# Mutating a nanobody against FlgD

The target is basal-body rod modification protein FlgD from Marinobacterium lacunae.

Target sequence: MFMELLIAQLQNQDPTDPTDTAEYMNQMATLTQVESTMALSDSLEELSSSLSTSQKALQASSLVGQNIFVEAETAELDDSGTIDGAFVLSTSASDVRYTVYDSEGNRVDQISLGSQLSGTQNFTWNGAGNEAGTYTVVVEADTGDGYEEITAYLPQNVNSVTLGTSGSSLTINTDLGQFTMDDVLQIG

Starting nanobody, numbered sequentially along the chain: QVQLVESGGGLVQAGGSLRLSCAASGRTDSIKVMGWFRQAPGKEREFVAAISWKFGTTYYADSVKGRFTISRDNAKNTVYLQMNSLKPEDTAVYYCAAALRYVPGRDEEEYDYWGQGTQVTVSS

Structure prediction before any mutation:
């Protein structure tokens, strides 16, 4: 556009008034620079959108069929015979214990893990001899004032992943509900 | 503490329906589980239903499964018991209870606070 306008101006230039052409070309150069800046901005947005879409597709392909550890009360005991879990301590605990209840609410086990350092800690319940199904797991920590419940993170199998538009987070679909990546403590 | 007030009890014909409510007040941000128990004359108090506050996990006594539904409204700090297909053997004083620890809520000993009870009478 700028070059076409410049060529047209030169072809029709009045040699007695070159100042008007110079001012017009300066204004057009400024507009051309603005257009170039906007086009670059648009290209960066397109690239960002393309990267976001590619990243979401890669995340989705790696998540379906995997377990994610999210805040939960329940987990499934399947043919593996175990339930994995996690918790996060802000300070060290003199003991952490977890209690497992069956689908009827009966206590089936209680395990003491002993002292635990701050940070993310994992455990595995050996559920051998118990029926497959849904179990409730409650984690408690004693940091000096007796046991208090802390958040349990339990595995949920990813059934599907819903891709959103550019700029939106993935939605991770499980039997427990929908989650975003911000809800996930760990994968696998 | 926590104060629990039951309402919605009354007289109803067999096969009918009734909805109990239990409103919690006080330090309700500490409640982890709410439940319903009932006590018929001359009998021990028995578990009816429980619901966890955060995730809505529910447990029911076998005698009420399929007929009763427990639900909660966290904004109103209220738990409900929808009782359908009522039978004369459902006649009892119904108690609301709240636990400040995360438990399934089947046992009385798990609960820290109790309401005054509301009478439900099912006539034949």
């Amino acid at each position: 556009m700028f070059m076409e306008l410049l060529i047209a101006q030169l072809q029709n230039q009045d040699p007695t008034d070159p100042t008007d052409t110079a001012e017009y070309m300066n204004q057009m150069a400024t507009l051309t620079q603005v257009e170039s800046t906007m086009a670059l901005s648009d290209s960066l947005e397109e690239l960002s959108s393309s990267l976001s879409t590619s990243q979401k597709a890669l995340q989705a392909s790696s998540l379906v069929g995997q377990n994610i550890f999210v805040e939960a009360e329940t987990a499934e005991l399947d043919d593996s015979g175990t339930i994995d879990g996690a918790f996060v301590l802000s300070t060290s605990a003199s003991d952490v214990r977890y209690t497992v209840y069956d689908s009827e609410g009966n206590r089936v086990d209680q395990i003491s893990l002993g002292s635990q350092l701050s940070g993310t800690q994992n455990f595995t319940w050996n559920g051998a001899g118990n029926e497959a199904g849904t179990y409730t797991v409650v984690v408690e920590a004693d940091t000096g004032d007796g046991y208090e419940e802390i958040t349990a993170y339990l595995p949920q199998n990813v059934n599907s992943v819903t891709l959103g538009t550019s700029g939106s987070s993935l939605t991770i679909n499980t039997d427990l509900g929908q989650f975003t990546m911000d809800d996930v403590l760990q994968i696998g | 503490q926590v104060q629990l007030v039951e309402s919605g009890g009354g007289l109803v014909q067999a096969g009918g329906s009734l909805r109990l409510s239990c409103a919690a007040s006080g330090r309700t941000d500490s409640i982890k589980v709410m439940g319903w128990f009932r006590q018929a004359p001359g009998k021990e108090r028995e578990f009816v239903a429980a619901i966890s506050w955060k995730f809505g996990t529910t447990y029911y006594a076998d005698s009420v499964k399929g007929r009763f539904t427990i639900s909660r409204d966290n904004a109103k700090n209220t738990v409900y018991l929808q009782m359908n297909s009522l039978k004369p053997e459902d006649t009892a004083v119904y108690y609301c209870a709240a636990a400040l620890r995360y438990v399934p809520g089947r046992d009385e000993e798990e609960y820290d606070y109790w309401g005054q009870g509301t009478q439900v009478t099912v006539s034949s």

All structures and binding outcomes here are computed predictions, with nothing measured at the bench.

## Candidate 1: F55H

Bottom line on F55H: poorer predicted binding. This CDR2 mutation trades a phenyl ring for a smaller, more polar imidazole. Neither the candidate nor its parent, the starting nanobody, docks convincingly, so contacts cannot explain the drop.

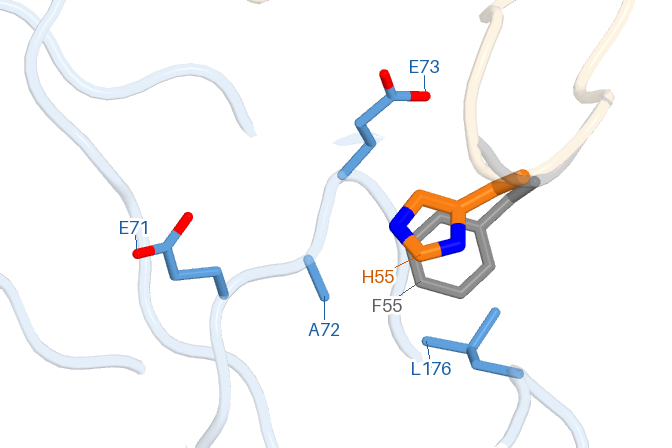
F55H near target E71, A72 and E73, with the parent overlaid on the candidate's pose (old side chain gray, new orange, target residues blue). These views use one predicted model apiece and draw its polar contacts as dashes; only those that persist from model to model count as bonds in the text.

## Candidate 2: T57N

Grafting T57N onto the parent loosens its predicted grip. CDR2 exchanges a branched, hydroxyl-bearing side chain for an amide, but neither version has a reliable pose to interpret.

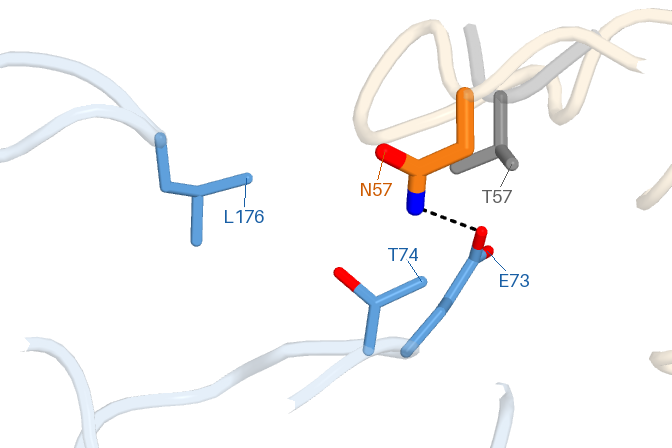
T57N beside target E73, T74 and L176.

## Candidate 3: Y59E/R101Y

The Y59E/R101Y change seems to hurt in the prediction. Adding an acid to CDR2 and removing a base from CDR3 makes the binder more negative. Its placement remains uncertain, and neither mutation can be singled out.

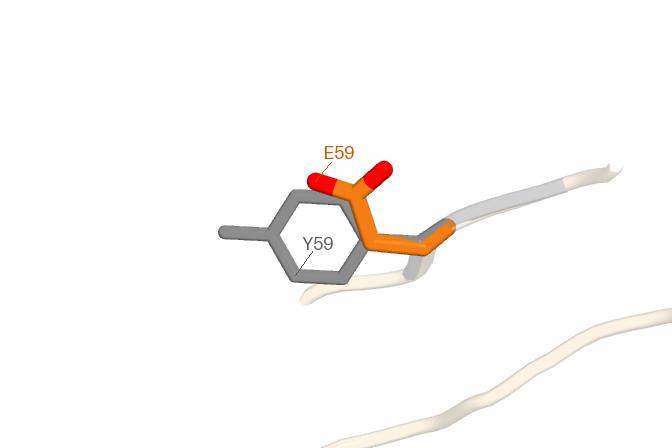
Y59E, with the parent overlaid on the candidate's pose and no target residue close enough to draw.

## Candidate 4: S52N

The S52N variant shows poorer computed binding. Asparagine takes more room in CDR2 than serine, though without a trustworthy complex the cause stays open.

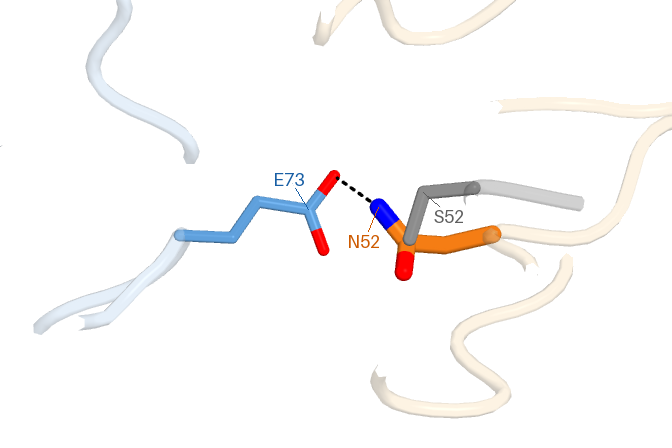
S52N beside target E73.

## Candidate 5: T57V/E108A

With T57V/E108A, the binder is predicted to hold the target less tightly. CDR2 loses a hydroxyl and CDR3 a negative charge, and no clear binding mode emerges to show why that matters.

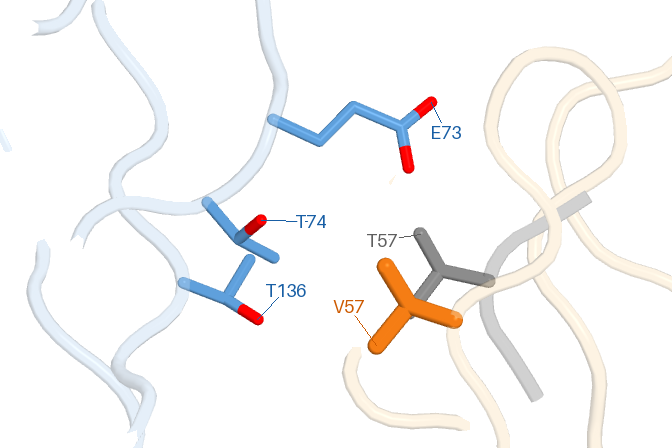
T57V near target E73, T74 and T136.

## Candidate 6: P104N

Bottom line on P104N: weaker modelled binding. Removing proline may make CDR3 floppier, but that is a guess from chemistry, with no dependable contacts behind it.

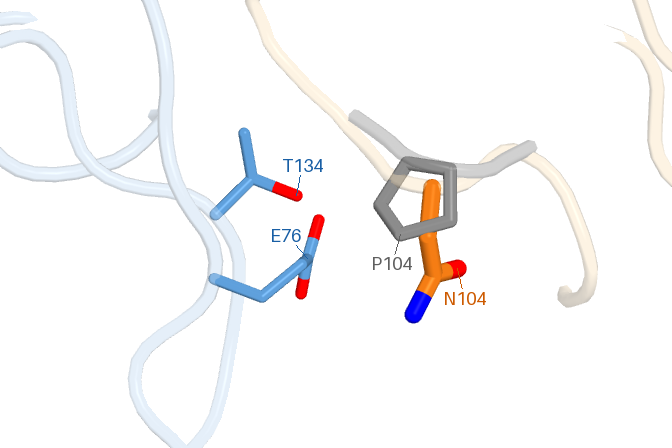
P104N near target E76 and T134, with the parent overlaid on the candidate's pose.

## Candidate 7: F55V/Y59R

Putting F55V/Y59R into the parent weakens its predicted hold. Two CDR2 aromatics give way to a small hydrophobe and a long cation. The docking is too uncertain to explain the loss, and the starting nanobody remains the parent.

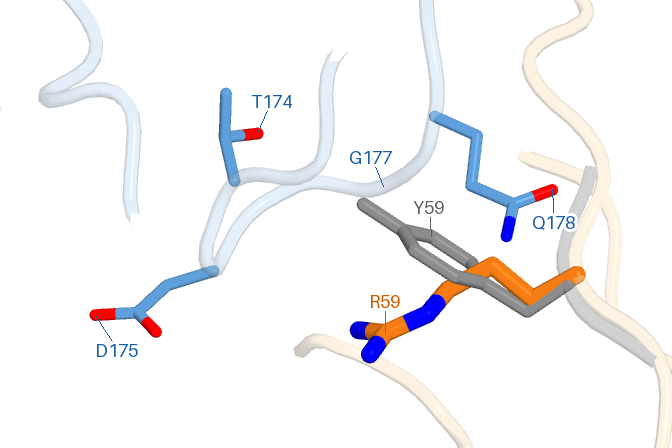
Y59R near target T174, D175 and Q178, with the parent overlaid on the candidate's pose.

## Candidate 8: Y102F

The Y102F change is predicted to help, and it is carried forward. The binder now adopts a well-defined pose, with F102 in CDR3 resting against target E73, T136, V138 and E149 and making a backbone hydrogen bond to E149.

Only a hydroxyl has gone. Plausibly, a bare ring better suits the methyl groups of target T136 and V138, where a hydroxyl could lose water without gaining a partner. That is an inference, since the tyrosine version has no reliable pose for comparison.

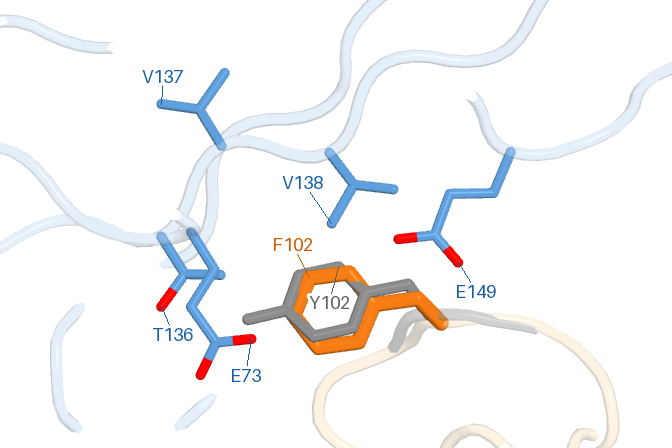
Y102F among target E73, T136, V138 and E149.

## Candidate 9: T57G

The T57G variant shows much poorer predicted binding. In the parent, binder T57 hydrogen-bonds to target E73. Glycine has no side chain to offer, and the defined pose disappears. Asparagine and valine also appear in losing candidates, valine alongside another mutation, so a short hydroxyl donor probably suits this spot.

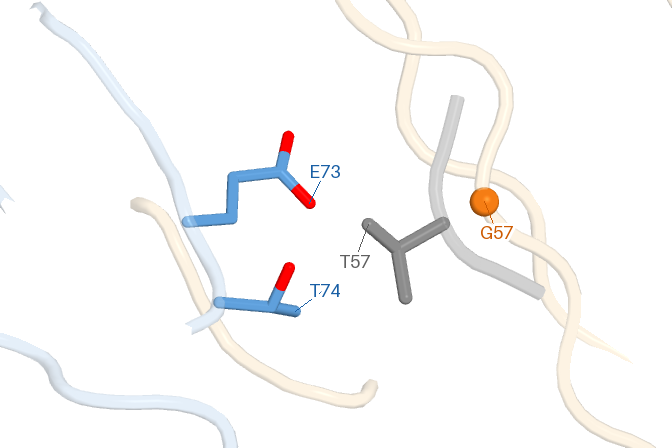
T57G beside target E73 and T74.

## Candidate 10: Y59H/R106E

With Y59H/R106E, the binder is expected to bind far less tightly. The parent's Y59 lies against target G105 and hydrogen-bonds to T136. Its CDR3 residue R106 also touches target G105 and bonds to the backbone of E104.

The candidate has no settled pose. Histidine may be too short to reach target T136, and glutamate may be repelled by target E104, but the two effects cannot be separated.

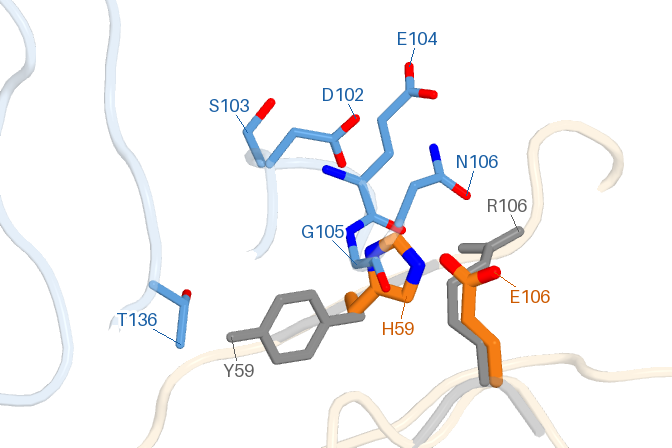
Y59H/R106E overlaid on the parent's pose, near target E104, G105 and T136.

## Candidate 11: L100S

Bottom line on L100S: predicted binding is essentially unaffected. Neither leucine nor serine at this CDR3 position keeps up a contact with the target, which probably explains the tolerance. The mutation is not kept.

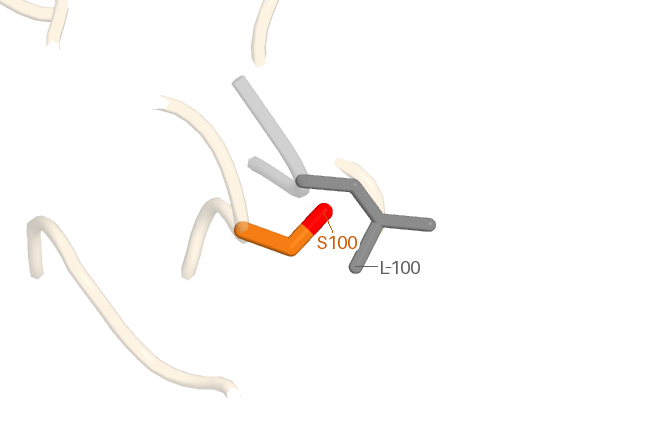
L100S, with no target residue close enough to draw.

## Candidate 12: Y59I

Grafting Y59I onto the parent greatly loosens its modelled grip. Isoleucine lacks both the flat ring and the hydroxyl of tyrosine, which lies against target G105 and bonds to T136, and the binder no longer docks reliably. This single mutation points to Y59 as important, without telling us which of its features matters more.

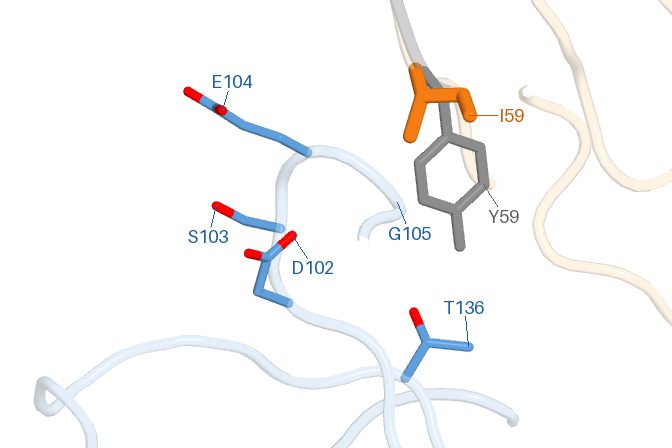
Y59I overlaid on the parent's pose, near target E104, G105 and T136.

## Candidate 13: F55Y/G56A

The F55Y/G56A change seems to do next to nothing in the prediction. Binder F55 sits against target E71, A72 and E73, while tyrosine keeps the latter two contacts and hydrogen-bonds to E71. Binder G56 only grazes target E73, and alanine makes no lasting contact.

The new hydrogen bond may merely replace bonds to water, or the two mutations may offset each other. The parent stays as it is.

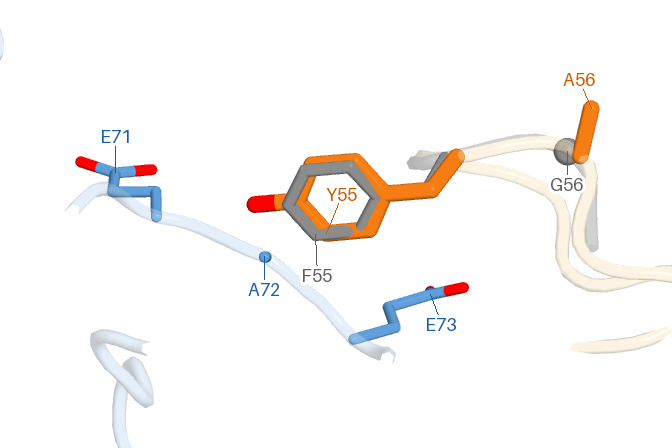
F55Y/G56A beside target E71, A72 and E73.

## Candidate 14: R101Q/G105V

The R101Q/G105V variant shows much better predicted binding and becomes the parent. Both mutations are in CDR3. Binder R101 forms a salt bridge with target E140 but also sits near the positive target R97. Glutamine gives up both the attraction and the repulsion, and just brushes target Y147.

Binder G105 has no persistent contact, whereas V105 nestles against the target's own G105 and forms a backbone-to-backbone hydrogen bond with it. Valine restricts the backbone more than glycine, so it may hold the loop in a suitable shape.

The neighbours adjust too. Binder F102 leaves target E73 and gains packing and a backbone hydrogen bond with target Y101. Binder P104 and R106 lose their packing against target G105, and R106 now leans on target E104. Charge relief and a better-seated loop could both contribute, as neither mutation is tested alone.

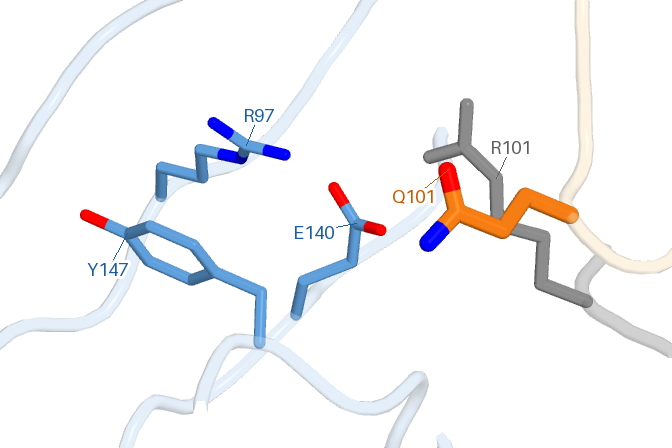
R101Q with target R97, E140 and Y147.

## Candidate 15: Y59I/F102V

With Y59I/F102V, the binder is modelled as binding far less tightly. In the parent, Y59 covers target S103, E104 and G105 and bonds to T136, while F102 fits against target Y101, T136 and V138. Smaller branched side chains probably cannot span those surfaces, and the pose becomes uncertain. Y59I alone is already very costly in the previous parent, so the share due to F102V is unknown.

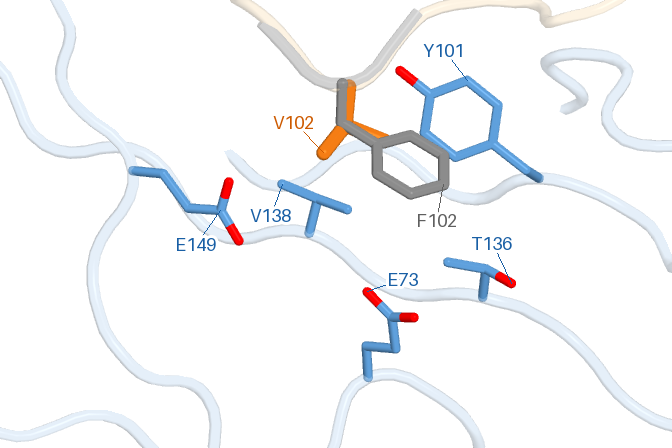
F102V overlaid on the parent's pose, near target Y101, T136 and V138.

## Candidate 16: S52V/K54D

Bottom line on S52V/K54D: much poorer computed binding. In the parent's CDR2, S52 hydrogen-bonds to target E73 and K54 forms a salt bridge with target E71. Valine has no hydroxyl, and aspartate would set one acid against another. Either could explain why the candidate finds no convincing pose.

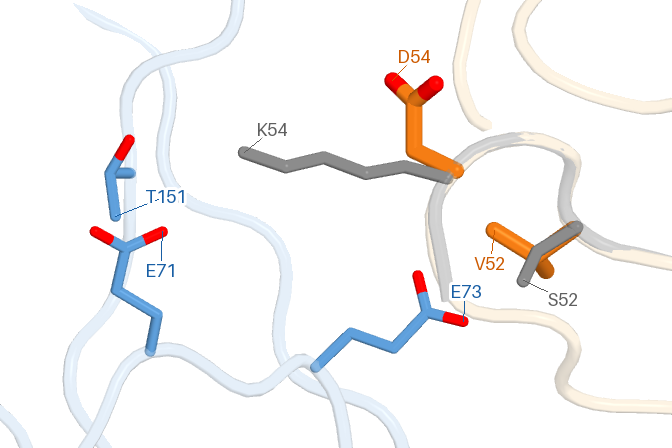
S52V/K54D overlaid on the parent's pose, near target E71, E73 and T151.

## The resulting design and what the target wants

The best design overall is candidate 14, which carries R101Q/Y102F/G105V. It is predicted to bind far better than the start, through a confidently modelled interface.

Final sequence: QVQLVESGGGLVQAGGSLRLSCAASGRTDSIKVMGWFRQAPGKEREFVAAISWKFGTTYYADSVKGRFTISRDNAKNTVYLQMNSLKPEDTAVYYCAAALQFVPVRDEEEYDYWGQGTQVTVSS

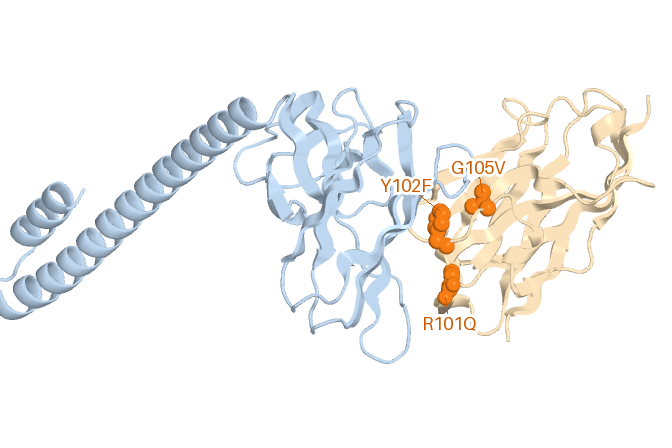
The final complex, with the target pale blue, the binder pale orange and the side chains of R101Q/Y102F/G105V as orange spheres.

The predictions favor donors and positive charge facing this acidic site. Binder S52 and T57 offer short hydroxyl side chains to target E73, and K54 pairs with target E71. Binder R106 and framework K65 both form salt bridges with target E104, although framework D62 puts a like charge nearby.

They also favor aromatics at three binder positions: a ring at 55 over target E71 to E73, tyrosine at 59 between target T136 and the S103 to G105 loop, and phenylalanine at 102 against target Y101, T136 and V138. Elsewhere in CDR3, they support keeping proline at 104 and pairing neutral glutamine at 101 with valine at 105.

The modelled results argue against removing the CDR2 hydroxyls, shrinking those aromatics or putting acids at binder 54 and 106, though some of these changes are only tested in pairs. Binder position 100 makes no sustained contact and appears to accept serine about as well as leucine.